Interviewer: What surface of the target does this minibinder cover?

Designer: It covers several helices and a short loop of the organic hydroperoxide resistance transcriptional regulator from Gammaproteobacteria, where nonpolar patches lie among positively charged side chains. Every structure and outcome here is a model's prediction, not a measurement.

Interviewer: The target sequence is: MTMNLPGQNNSAENPLALDNQLCFALYSAQRAMTALYRPFLAKLGITYPQYLVMLVLWEHHFSPHDSALSVKAMGERLYLDSGTLTPLLKRLESLQLLGRQRDSGDERVVNLVLTERGLKLREEAREIPQQMMCLTGATPESVTAIRGLIQMLNQQLRSTA

The binder's first parent sequence is: MSSSSSGMSEEEREELMRELERKYREARRKYRRGGGLTEEEIFFIVLDEFYDYLEENGKSKYIDQAYEMVEEVRRR

Computed backbone of the complex, before any changes:
Amino acid sequence: MTMNLPGQNNSAENPLALDNQLCFALYSAQRAMTALYRPFLAKLGITYPQYLVMLVLWEHHFSPHDSALSVKAMGERLYLDSGTLTPLLKRLESLQLLGRQRDSGDERVVNLVLTERGLKLREEAREIPQQMMCLTGATPESVTAIRGLIQMLNQQLRSTA
Amino acid sequence: MSSSSSGMSEEEREELMRELERKYREARRKYRRGGGLTEEEIFFIVLDEFYDYLEENGKSKYIDQAYEMVEEVRRR
């Protein structure tokens, strides 16, 4: 027998209603966001997860550092396992956007090297953040507020690991 | 049948190919008419959507084959 509690007819009062689920809100928003990126990324000849890999490579390239960026570090940064990450890297390498090199000190470590073509792609990608803002009608203030709340949530979730 | 090193049966492959054909028709309808994207650009949209599909359905082990499968459907 299924009870028709007031909360089941009013999503705000039903704790198991889909509209009350933070996990679904994040899931649906993430998928909607990545789908909006696809046409812009298709013009660059890459997919969304490959775009994330490139963002990390560009960040590493322009940041002060004295160490190489390993495949393992890339996977940790993006929360991708090796089964998902390796094929993406192989495709980016075949597009000559990055190279993979065995570490000189530990043959089990594979490092990622940004190519000149991969660096040049950054200039073509430079407009994507603004294009996304225009497409969604978001303001800089709303983007900053939403990103800040999500970043705080991510920090909390990671601290429970 | 061909190599099974990835574990994909012919039935599973045909199911994925039908899903890809559906995705291609939808993408061409959505992006060529109003958006003006080239066939190459539409290819990357379909590939990206297929990667999401594989991950969401617990089929990440097939990601290495995805590019070729999408390319095959493109040629049809």

The first trial is Glu49Lys + Asp64Tyr. Where do those residues sit?

Designer: Glu49, in the binder's second helix, rests against target Arg38, and Asp64, in its third, only grazes target Pro87. The pair is computed to be strongly unfavorable, and no reliable pose emerges. Lysine may repel Arg38, but neither substitution is tested alone.

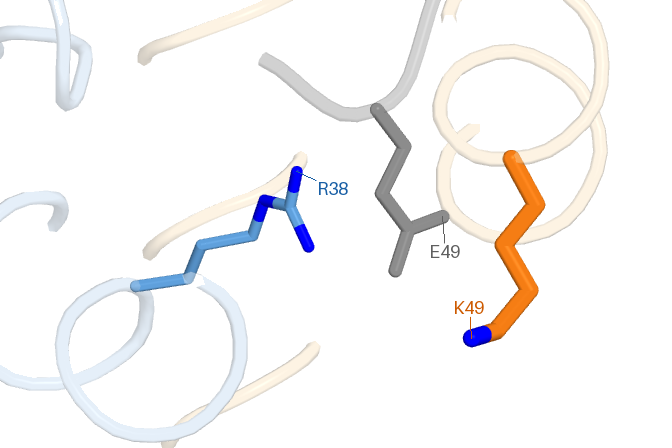
Glu49Lys is overlaid on the parent's pose near target Arg38, with the old side chain gray, the new one orange and target residues blue. The close-ups each come from a single predicted structure, whose polar contacts are dashed; some don't hold up in repeat predictions, and the text doesn't count them.

Interviewer: What about Ile45Lys?

Designer: Ile45, in the second helix, packs against target Arg38 and Ala42. Lysine is predicted to weaken binding greatly. The binder's placement becomes uncertain, plausibly because a positive charge replaces a nonpolar contact beside an arginine.

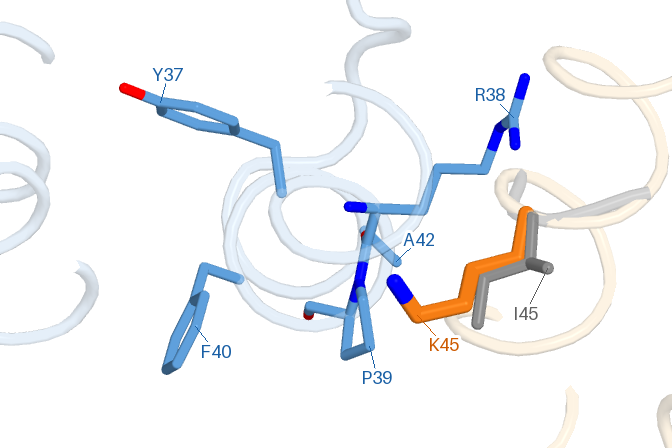
Ile45Lys is overlaid on the parent's pose near target Arg38, Pro39 and Ala42.

Interviewer: And Tyr51Phe + Tyr67Ile?

Designer: Tyr51, in the second helix, touches target Thr47 and Leu88, while Tyr67, in the third, lies against target Arg91. The predicted effect is negative, with no dependable pose. Losing the hydroxyl at 51, the ring at 67 or both could be responsible.

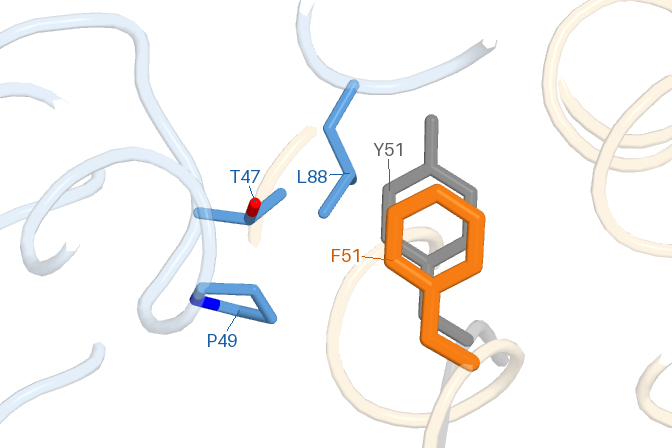
Tyr51Phe is shown with target Thr47, Pro49 and Leu88.

Interviewer: How does Leu47Phe fare?

Designer: The binder's Leu47, in the second helix, contacts the target's Thr47. Phenylalanine is computed to be highly unfavorable. No trustworthy complex results, perhaps because the rigid ring cannot fit where leucine does.

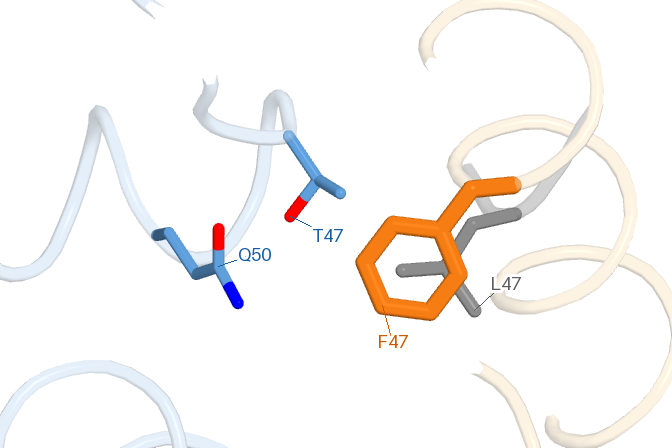
Leu47Phe is shown with target Thr47 and Gln50.

Interviewer: What does Tyr51Val do?

Designer: It removes the ring that meets target Thr47 and Leu88, and is predicted to weaken binding. The pose is unresolved, but valine is probably too short to span those residues, and it suits helices less well.

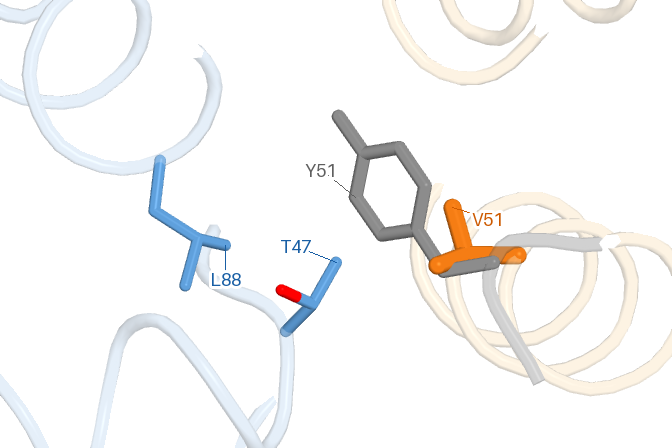
Tyr51Val is shown with target Thr47 and Leu88.

Interviewer: What about Glu41Gln?

Designer: Glu41, early in the second helix, touches target Ala42 and forms a salt bridge with target Lys43. The predicted effect is positive, so Gln41 enters the parent sequence. Glutamine touches both residues without the salt bridge, and Leu37, in a binder loop, now reaches Lys43. Packing may matter more here than pairing charges.

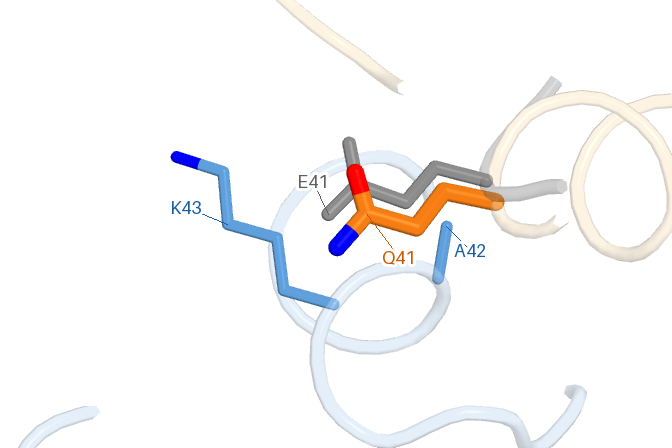
Glu41Gln is shown with target Ala42 and Lys43.

Interviewer: And Leu20Phe?

Designer: Leu20, in the first helix, has no consistent contact with the target. The substitution is computed to be unfavorable. Phenylalanine has none either, so the contacts do not explain this result.

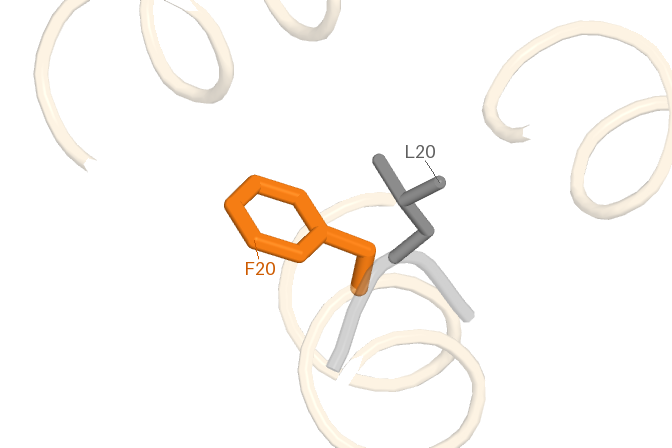
Leu20Phe is shown with no target residue close enough to draw.

Interviewer: What happens with Glu56Arg + Tyr67Arg?

Designer: Glu56, in the second helix, forms a salt bridge with target Arg31, and Tyr67 leans on target Arg91. Together the substitutions are predicted to weaken binding sharply, leaving no convincing pose. Each puts an arginine near a target arginine, so repulsion is likely, though their shares cannot be separated.

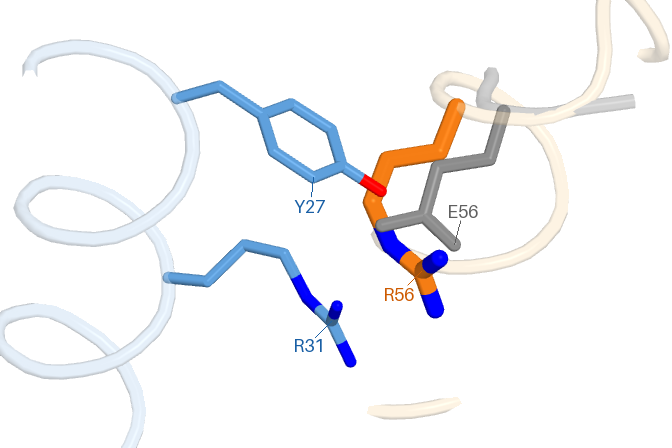
Glu56Arg is shown with target Tyr27 and Arg31.

Interviewer: What does Asp48Ser change?

Designer: Asp48, in the second helix, nestles against target Arg38, Thr47 and Tyr48, making a salt bridge to Arg38 and a hydrogen bond to the Tyr48 backbone. The predicted effect is strongly negative. The binder cannot be placed reliably, probably because a short, neutral serine cannot supply both interactions.

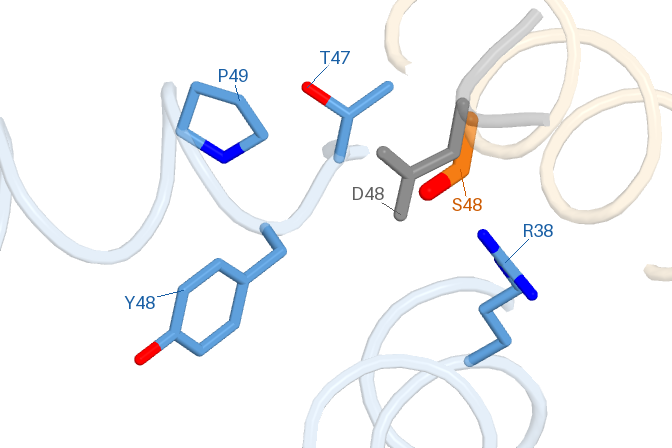
Asp48Ser is shown with target Arg38, Thr47, Tyr48 and Pro49.

Interviewer: And Tyr51Met?

Designer: This puts a flexible chain where tyrosine meets target Thr47 and Leu88. It is computed to be unfavorable, with an uncertain pose. Taken with valine, it suggests that nonpolar character alone does not replace tyrosine's shape or hydroxyl.

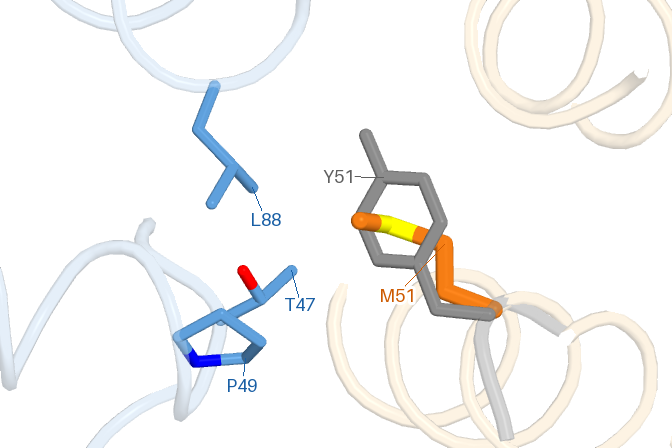
Tyr51Met is shown with target Thr47, Pro49 and Leu88.

Interviewer: How about Asp48Trp?

Designer: The aspartate linking target Arg38 and the Tyr48 backbone becomes a large aromatic residue. This is predicted to weaken binding severely, and no clear pose remains. Tryptophan lacks the charge and may also crowd the site.

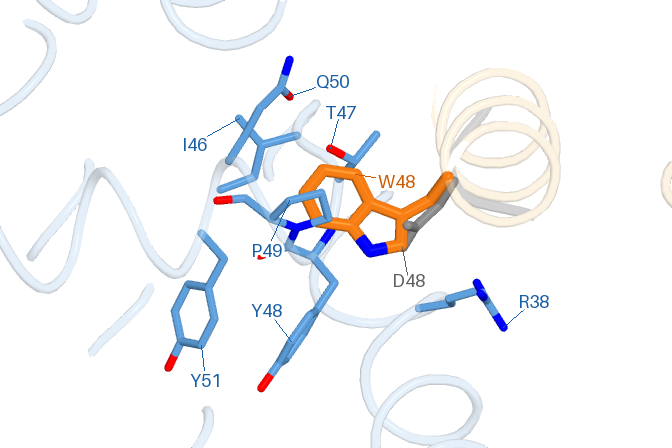
Asp48Trp is overlaid on the parent's pose near target Arg38, Thr47, Tyr48 and their neighbors.

Interviewer: And Asp48Lys?

Designer: That reverses the charge facing target Arg38 and Tyr48. It is computed to be very unfavorable, again without a settled pose. Small, bulky and positive replacements all fare badly, which points to a need for the carboxylate.

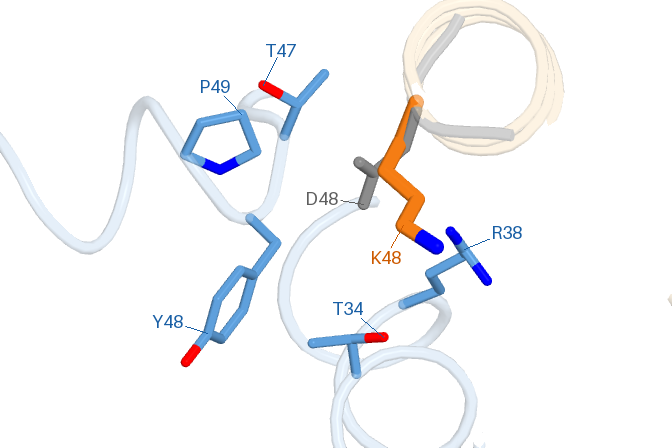
Asp48Lys is overlaid on the parent's pose near target Thr34, Arg38, Thr47 and Tyr48.

Interviewer: What does Tyr67Trp do?

Designer: It enlarges the ring lying against target Arg91. The substitution is predicted to strengthen binding and joins Gln41 in the parent sequence. Tryptophan keeps the same partner, and its broader face probably covers the arginine better.

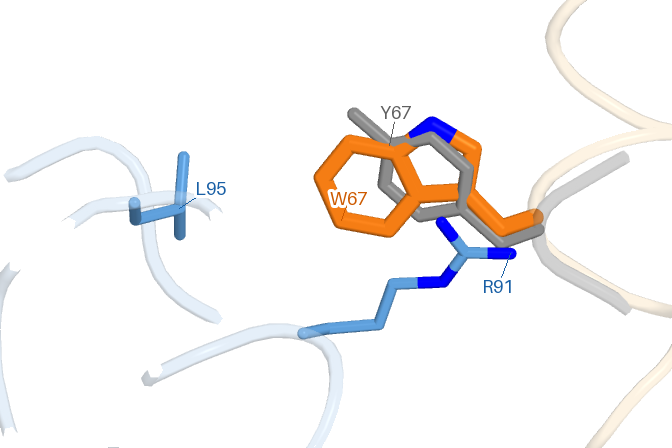
Tyr67Trp is shown with target Arg91 and Leu95.

Interviewer: What about Asp52Glu + Glu55Ile?

Designer: Both sit in the second helix, where Asp52 forms a salt bridge with target Arg38 and Glu55 has no lasting target contact. The pair is computed to be favorable, and both pass into the parent sequence. Glu52 keeps the bridge and adds a hydrogen bond to target Thr34. Ile55 packs against target Thr84, which also gains a hydrogen bond from binder Ser60. Longer reach and added nonpolar surface may both help, but neither can be credited alone.

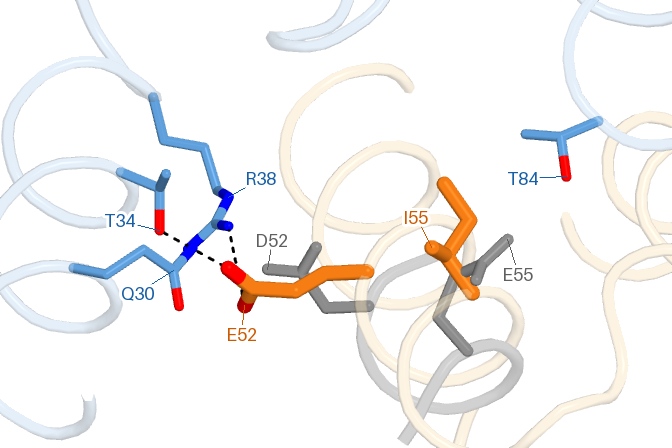
Asp52Glu + Glu55Ile is shown with target Gln30, Thr34, Arg38 and Thr84.

Interviewer: How does Ile45Asp fare?

Designer: In this parent sequence, Ile45 touches target Arg38, Pro39 and Ala42. The predicted effect is negative and large, with no credible pose. Since both charges do poorly here, the position seems to need nonpolar packing despite the nearby arginine.

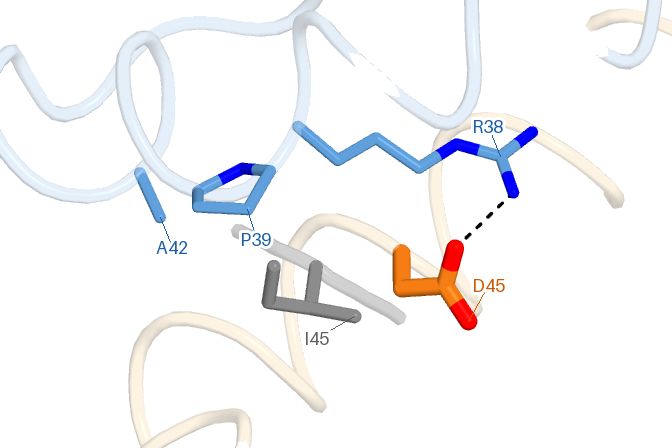
Ile45Asp is shown with target Arg38, Pro39 and Ala42.

Interviewer: And Gln41Tyr?

Designer: Gln41 rests on target Ala42 and Lys43. Tyrosine is predicted to weaken binding greatly. It touches the same residues, but binder Ile45 loses its contact with target Pro39. The ring may nudge the helix aside, though that small contact change hardly explains so large an effect.

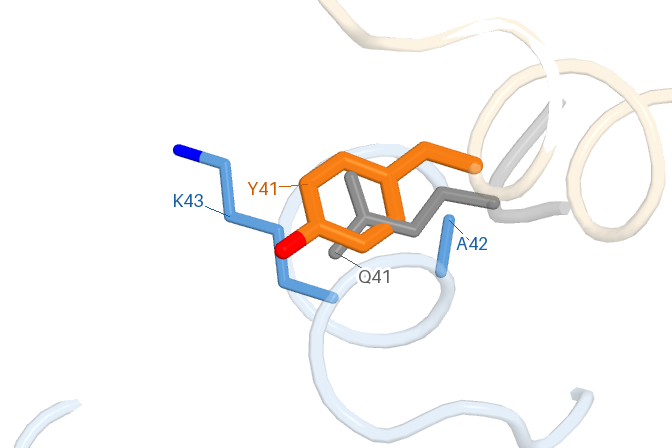
Gln41Tyr is shown with target Ala42 and Lys43.

Interviewer: Which design comes out best overall?

Designer: The one carrying Glu41Gln + Asp52Glu + Glu55Ile + Tyr67Trp. It is computed to be far more favorable than the start, and its interface is modelled with confidence. Its sequence is: MSSSSSGMSEEEREELMRELERKYREARRKYRRGGGLTEEQIFFIVLDEFYEYLIENGKSKYIDQAWEMVEEVRRR

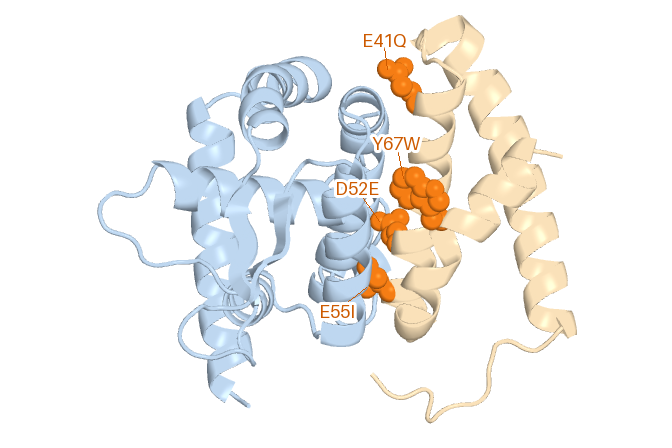
The whole final complex is shown with the target pale blue, the binder pale orange and the side chains that differ from the start as orange spheres.

Interviewer: So what does this target want from a binder?

Designer: The predictions favor a second helix that presents acidic side chains to the target's arginines. Binder Asp48 engages both Arg38 and the backbone of target Tyr48. Binder Glu49 and Glu52 also pair with Arg38, and Glu56 pairs with target Arg31.

Around those charges, they favor well-fitted packing: binder Phe44 against target Ala42, Gly45 and Ile46, binder Ile45 against target Arg38, Pro39 and Ala42, and binder Leu47 and Tyr51 against target Thr47. Toward the edges, they prefer glutamine at binder position 41 and a broad aromatic ring at 67, which meets target Arg91 and Leu95 in the final design. Binder Ile55 against target Thr84 is supported only in combination with Glu52.

On the binder, they argue against replacing Asp48, putting either charge at 45, placing bulky rings at 41 or 47, and trading Tyr51 for valine or methionine. They also disfavor positive side chains facing the target's arginines.